# Swapping residues in a minibinder against a DUF1801 protein

The target was a bacterial DUF1801 domain-containing protein.

Target sequence: MSDWRALSDALVHVIRRALPEAREEVKWKAPSFAVDGRHLVTLMRPKNGGARVVFHRGVDASDTKTGQRLLPDADRLVWATDQRAHVAFGTVAEVEEAAGWLEALCRDWVAALNQRGTDT

Starting binder sequence: EEEELEEEFERLEKAAEEAWIDLSFDLFDLSELLKREGPPFERIRRRLERIGERIQRAYDSYIDRLRERRRRARQ

Structure prediction before any mutation:
Amino acid sequence: MSDWRALSDALVHVIRRALPEAREEVKWKAPSFAVDGRHLVTLMRPKNGGARVVFHRGVDASDTKTGQRLLPDADRLVWATDQRAHVAFGTVAEVEEAAGWLEALCRDWVAALNQRGTDT
Amino acid sequence: EEEELEEEFERLEKAAEEAWIDLSFDLFDLSELLKREGPPFERIRRRLERIGERIQRAYDSYIDRLRERRRRARQ
């Protein structure tokens, strides 16, 4: 289990590459990334250690629990709603090994939300 | 037996974490909505932030108590 600062720094580095235009700020004691004024990717620090990357959209977006997820399922994703999911990391090595996947996930998340916003 | 107890503790920790994340992000997103709505809602937004802090403390306390139960079960 890697230290929170090391995990957070590694995750932030990866997310910055994926979302270079995102505004970064600390929300609820952890880094959060906002695109077009909406916080879409946010870190959480669990009490037990490790880190979580939470993908979310916001209250003013229609959200559901029909099982029709915003993106295709992946083994690592845990879905709370059709438009909120998270992934766990325990070590910096895990972050580095998953970096390409995490970058693509961030890009796909933002792209999917932009497409849904266009359809409404 | 020890494996079954460890699996139960892991299940409880995971369930508590998932509940905490879900509730926290409901509050996070609502707080951001109120921020966009502007000054009339700033006092309510600050109250939501304080509620979030209380929920964080409750989750932390639950996990601490669960860890202690787990430690005692190993003895």

All structures and changes in binding described here were computed, not measured.

## Variant 1: I21Y and I63L

The starting binder served as the first template. Its I21, in helix 1, touched target M44 and H86, while I63, in helix 2, lay against target K47. Introducing I21Y and I63L sharply lowered the predicted affinity. No reliable complex emerged. Tyrosine may have been too bulky, but neither swap was tested alone.

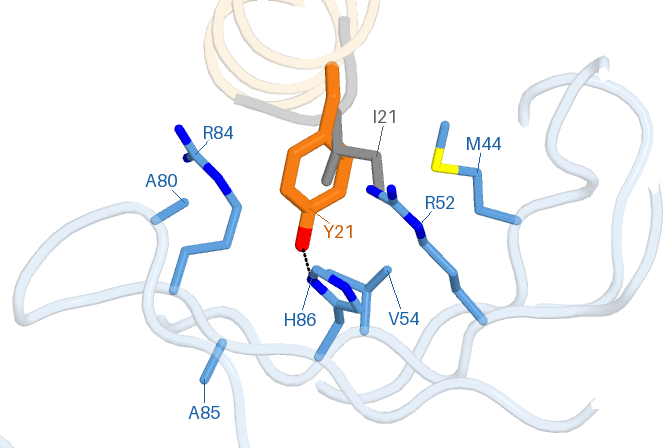
I21Y near target M44, R52, V54, R84 and H86, with the old side chain gray, the new one orange and target residues blue. Each close-up shows one of several predicted models, with close polar atoms joined by dashes; the text goes by what most predictions agree on, which may be fewer bonds.

## Variant 2: E32R

Binder E32, in helix 1, formed a salt bridge with target K27 and touched target H39. E32R fell far short of the template in predicted binding. Its placement was uncertain, but arginine probably turned attraction to the lysine into repulsion.

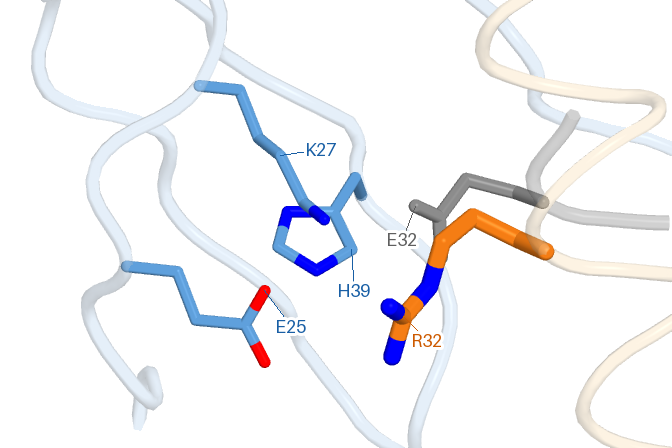
E32R with target E25, K27 and H39.

## Variant 3: R67N

In helix 2, binder R67 rested against target N48. With R67N, modelled binding was enhanced. The asparagine hydrogen-bonded to that same residue, and binder S24 gained contact with target W28. The new bond may have helped, as may removing a positive charge near target K47. This variant became the template.

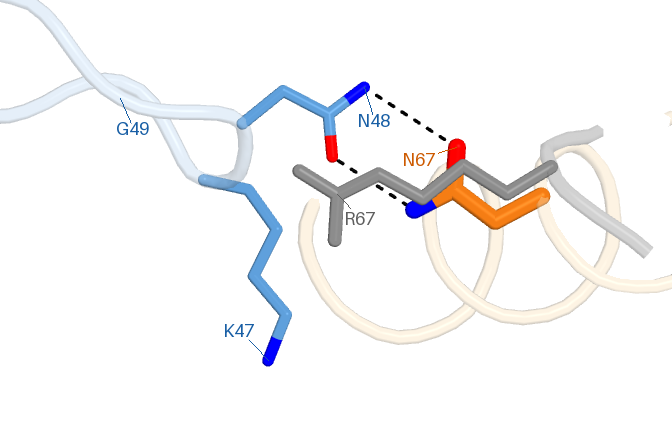
R67N with target K47, N48 and G49.

## Variant 4: W20M and F28Y

Binder W20 covered target M44, R45 and P46, while binder F28, also in helix 1, met target K27, H39 and H56. In the W20M and F28Y variant, the predicted interaction was greatly weakened. No dependable structure showed why; losing the broad indole or burying a new hydroxyl could each have been costly.

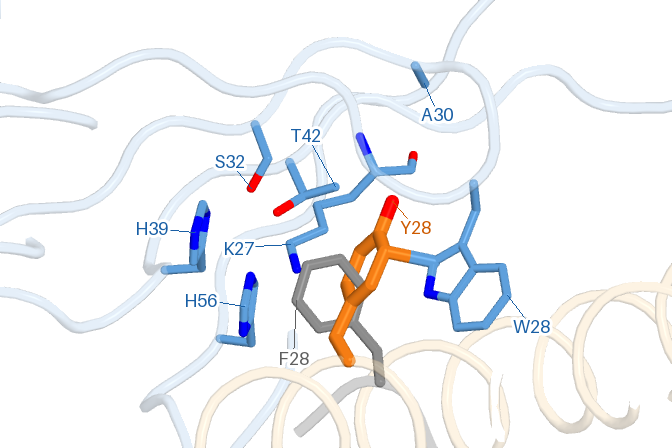
F28Y with target K27, W28, H39 and H56.

## Variant 5: E32Q and D64A

Binder E32 and D64 formed salt bridges with target K27 and K47, respectively. The E32Q and D64A variant was expected to bind far less strongly. It could not be positioned reliably. Each helix had lost an acid facing a lysine, a plausible cause, although their shares remained unknown.

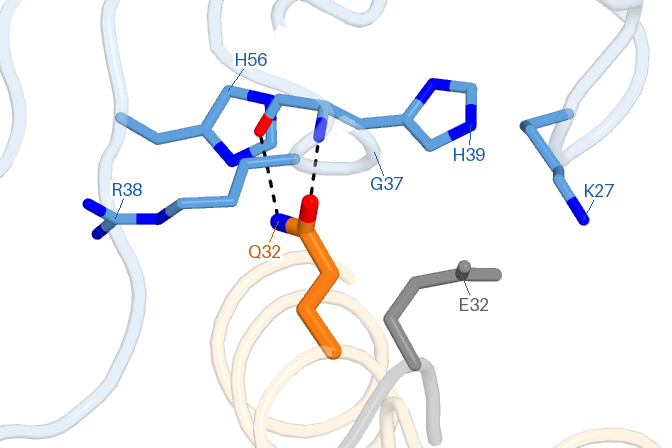
E32Q with target K27, G37, R38, H39 and H56.

## Variant 6: E1S and S31D

Neither E1, at the binder's tip, nor S31, in helix 1, touched the target consistently. Introducing E1S and S31D gave an improvement in predicted binding. D31 lay against target K27 and W28 and paired with the lysine's charge, while binder S24 lost its contact with that tryptophan. S1 stayed unengaged, making S31D the likelier contributor. Both swaps entered the template.

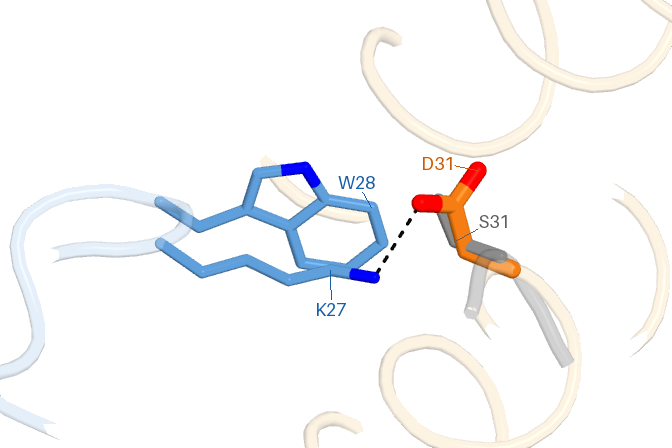
S31D with target K27 and W28.

## Variant 7: D31E and Y59S

Binder D31 engaged target K27 and W28; Y59, in helix 2, leaned on target K47 and hydrogen-bonded to its backbone. Introducing D31E and Y59S greatly lowered the computed affinity. No trustworthy pose resulted. The longer acid may have fitted poorly, or serine may have been too short to replace tyrosine.

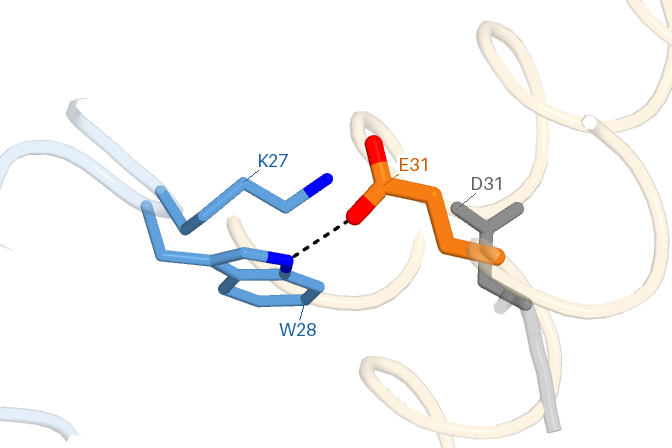
D31E with target K27 and W28.

## Variant 8: E17K and F25W

In helix 1, E17 formed a salt bridge with target R52, and F25 sat among target T42, M44, V54, H56 and R84. Together, E17K and F25W were predicted to underperform the template by a wide margin. The binding geometry was unresolved, leaving charge repulsion and crowding as possible causes.

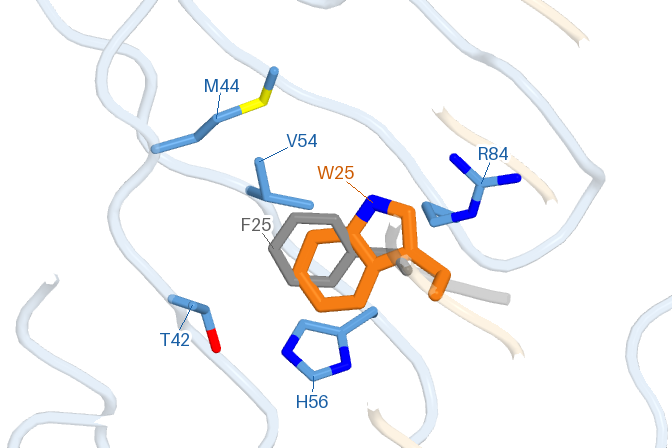
F25W with target T42, M44, V54, H56 and R84.

## Variant 9: I21Q and Y59W

In this template, I21 touched target R52, V54 and H86, and binder Y59 held target K47. With I21Q and Y59W, modelled binding was greatly diminished. Q21 touched target M44 and hydrogen-bonded to target R52 and H86, but W59 made no lasting contact. Target R52 also switched its salt bridge from binder E17 to E18. The new polar bonds apparently could not repay the lost interactions.

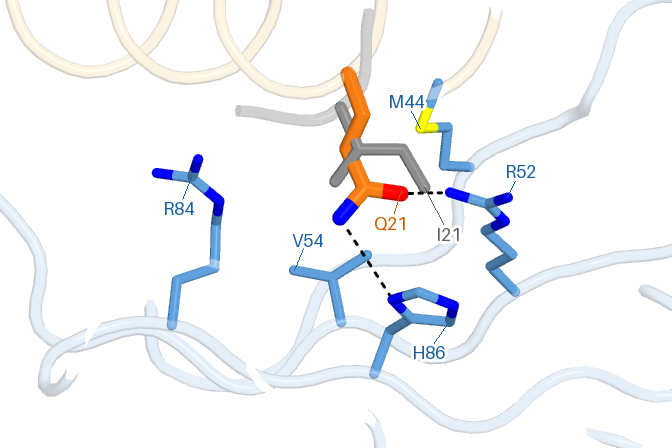
I21Q with target M44, R52, V54, R84 and H86.

## Variant 10: E17K and D26E

Binder E17 and D26 paired with target R52 and R84, respectively. In the E17K and D26E variant, the computed interaction was much weaker. K17 touched target P46 but brought positive charge near target R52, and E26 disengaged. Hydrogen bonds from binder D22 to target R84 and binder D29 to target H56 also disappeared. Repulsion may have unsettled the helix.

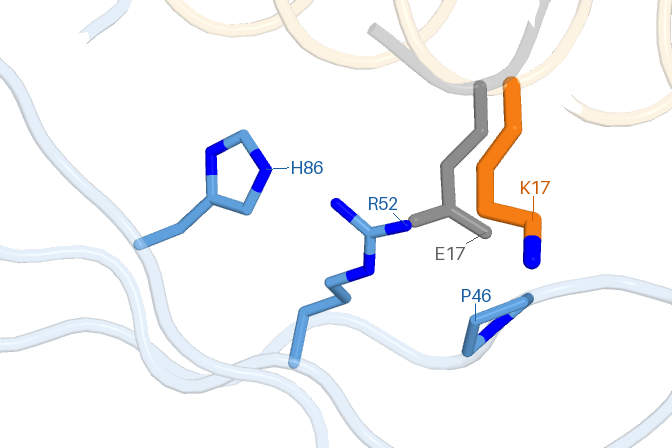
E17K with target P46, R52 and H86.

## Variant 11: F25M and K35E

Binder F25 occupied the patch around target M44 and V54, while binder K35 grazed target E25. The F25M and K35E variant was expected to bind about as strongly as the template, and was not adopted. M25 covered the same patch, E35 paired with target K27, and binder F28 gained contact with target S32 and T42. Flexible, nonpolar methionine seemed an adequate substitute for the ring.

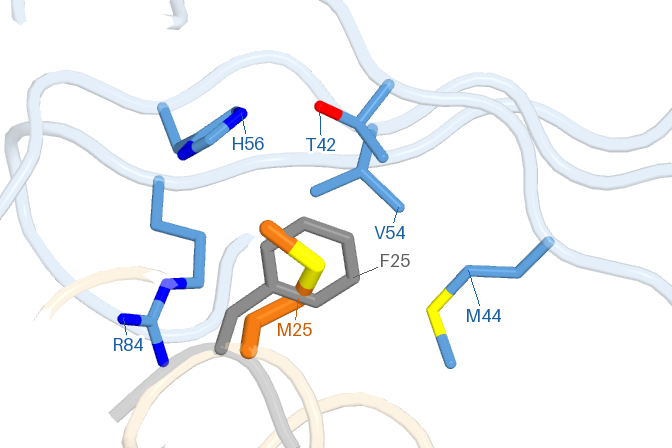
F25M with target T42, M44, V54, H56 and R84.

## Variant 12: E13N

Binder E13, early in helix 1, hydrogen-bonded to target N48. Introducing E13N brought a decline in predicted binding. Asparagine kept the bond and binder E17 gained contact with target P46, so the contacts did not explain the loss.

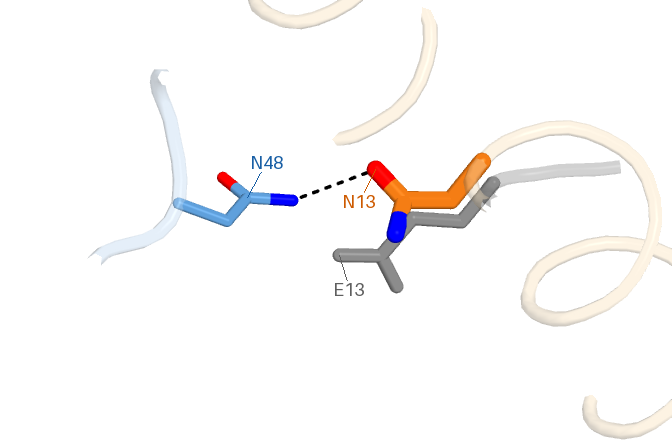
E13N with target N48.

## Variant 13: L27W and D60E

Binder L27, in helix 1, touched target W28, and D60, in helix 2, touched target K47. Introducing L27W and D60E markedly lowered the predicted affinity. Both larger residues kept their partners, but binder D31 lost its salt bridge to target K27, and binder D22 its backbone hydrogen bond with target R84. The added bulk may have shifted the interface.

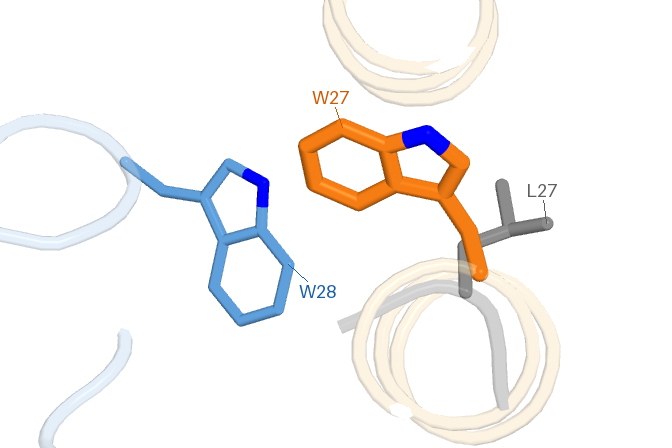
L27W with target W28.

## Variant 14: L33Y

Binder L33, late in helix 1, only brushed target V59. L33Y roughly matched the template in computed binding and was not retained. Tyrosine made fuller contact with the valine, suggesting that extra packing here was worth little.

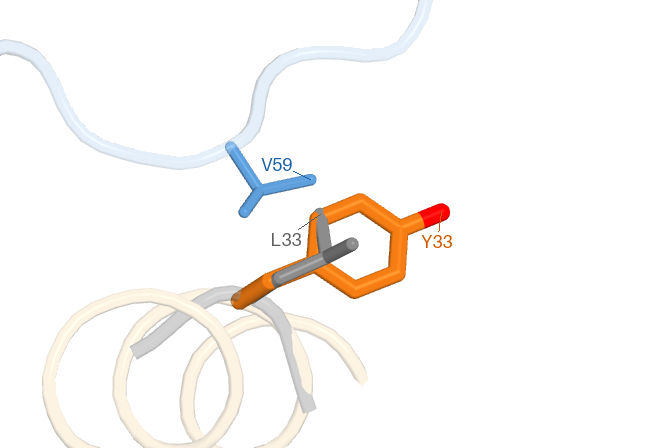
L33Y with target V59.

## Variant 15: E17Q and D26T

Binder E17 and D26 offered negative charges to target R52 and R84. With E17Q and D26T, predicted binding was severely diminished. Q17 hydrogen-bonded to target R52 in place of the salt bridge, and T26 had no stable partner. Backbone hydrogen bonds joining binder D22 and Y59 to the target were lost too. A neutral amide was probably a poor substitute for the acid, although that swap was not isolated.

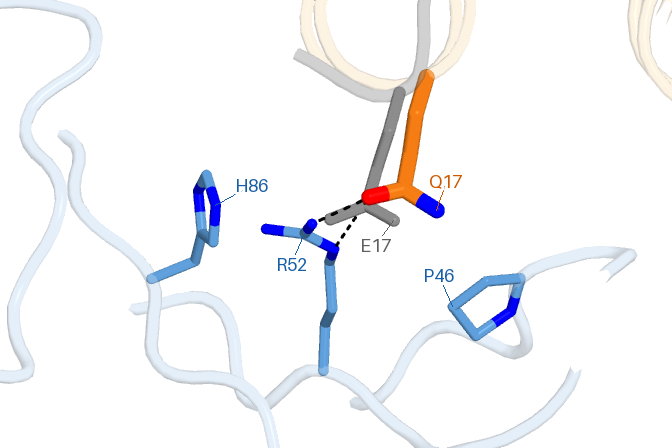
E17Q with target P46, R52 and H86.

## Variant 16: D26R and L33R

Binder D26 paired with target R84, and binder L33 skimmed target V59. In the D26R and L33R variant, the modelled interaction was roughly preserved, and the template stayed. R33 remained marginal, R26 approached the like charges of target K65 and R84, and binder D22 and D29 each lost a bond to the latter. The contacts did not explain this tolerance, which pointed to position 17 as the likelier problem in variants 10 and 15.

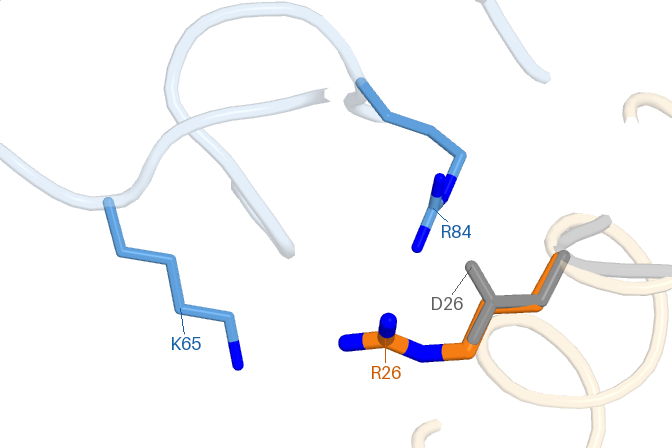
D26R with target K65 and R84.

## Variant 17: F25M and N67E

Binder F25 lay across the target's strands, and binder N67 hydrogen-bonded to target N48. The F25M and N67E variant was predicted to bind about as strongly, leaving the template unchanged. Methionine again filled the patch, while E67 lost contact. Binder K35 gained a salt bridge to target E25 as binder D22 lost one to target R84. Variant 3 may therefore have owed more to removing arginine than to its new bond.

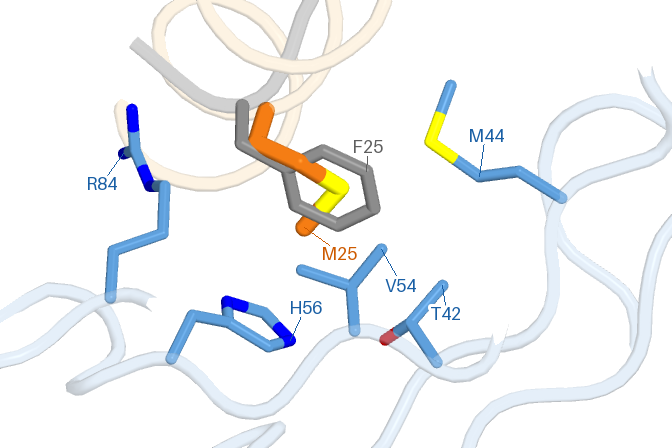
F25M among target T42, M44, V54, H56 and R84.

## Variant 18: S24M and G52A

Binder S24, in helix 1, scarcely reached target W28 and M44, and G52, in helix 2, had no regular partner. Introducing S24M and G52A yielded an improvement in computed binding. M24 settled against target M44 and A52 against target W28, although binder D29 lost its salt bridge to target R84. Added nonpolar contact probably helped, and alanine may also have steadied the helix. Both swaps joined the template, their contributions unseparated.

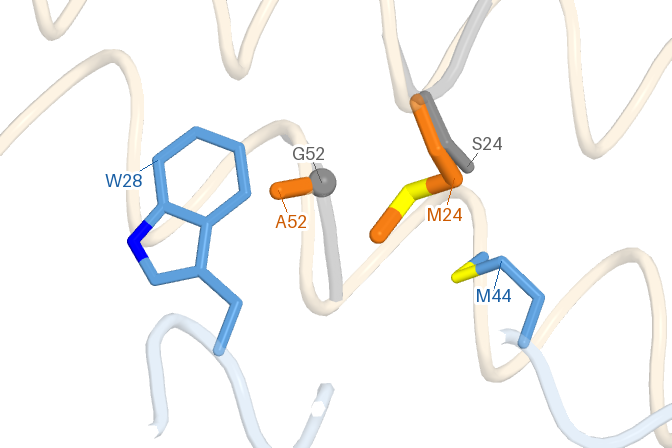
S24M and G52A with target W28 and M44.

## Variant 19: L23D and D60Y

Binder L23, in helix 1, made no persistent target contact, while binder D60 lay against target K47. Introducing L23D and D60Y steeply lowered the predicted affinity. No credible complex was obtained. Aspartate may have disturbed the binder's own packing, or tyrosine may have suited the lysine less than an acid did.

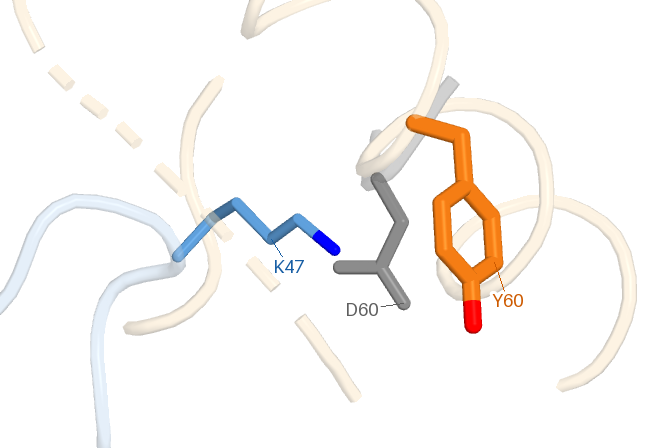
D60Y near target K47, with the variant laid onto the template's pose.

## The final design

Variant 18 was the best overall, carrying E1S, S24M, S31D, G52A and R67N. It was predicted to bind far better than the starting binder, with a confidently modelled interface.

Final binder sequence: SEEELEEEFERLEKAAEEAWIDLMFDLFDLDELLKREGPPFERIRRRLERIAERIQRAYDSYIDRLNERRRRARQ

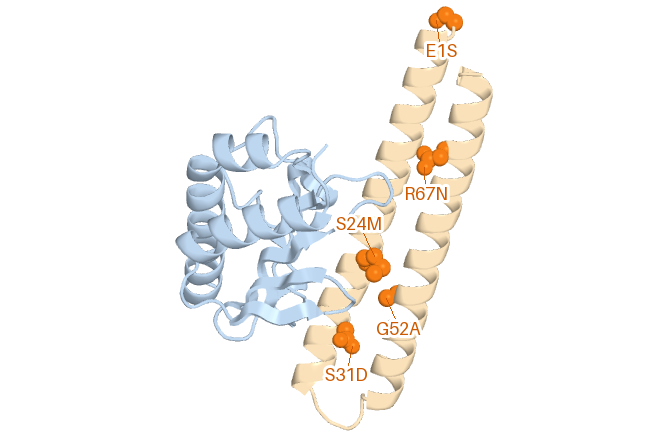
The final complex, with the target pale blue, the binder pale orange and side chains that differ from the start as orange spheres.

## What the target wanted from a binder

The predictions favored a nonpolar face on helix 1, built from W20, I21, M24, F25, L27 and F28, against the target surface around W28, M44, V54 and H56. Methionine appeared acceptable at binder position 25, and A52 extended the packing from helix 2.

They also favored acids around this face: binder E17 opposite target R52, and binder D31 and E32 opposite target K27. Binder D22 and D29 bonded to target R84 and H56, respectively, but were never varied. At the target's K47 and N48 loop, the preferred binder kept E13, Y59, D60, I63 and D64, with asparagine favored over arginine at 67. Binder positions 26, 33 and 35 seemed more forgiving.

The predictions argued against positive charge at binder position 32, and probably against giving up the acid at 17. Larger aromatic residues at 21, 25, 27 or 28 and replacements for Y59 also looked risky, although that evidence came entirely from paired swaps.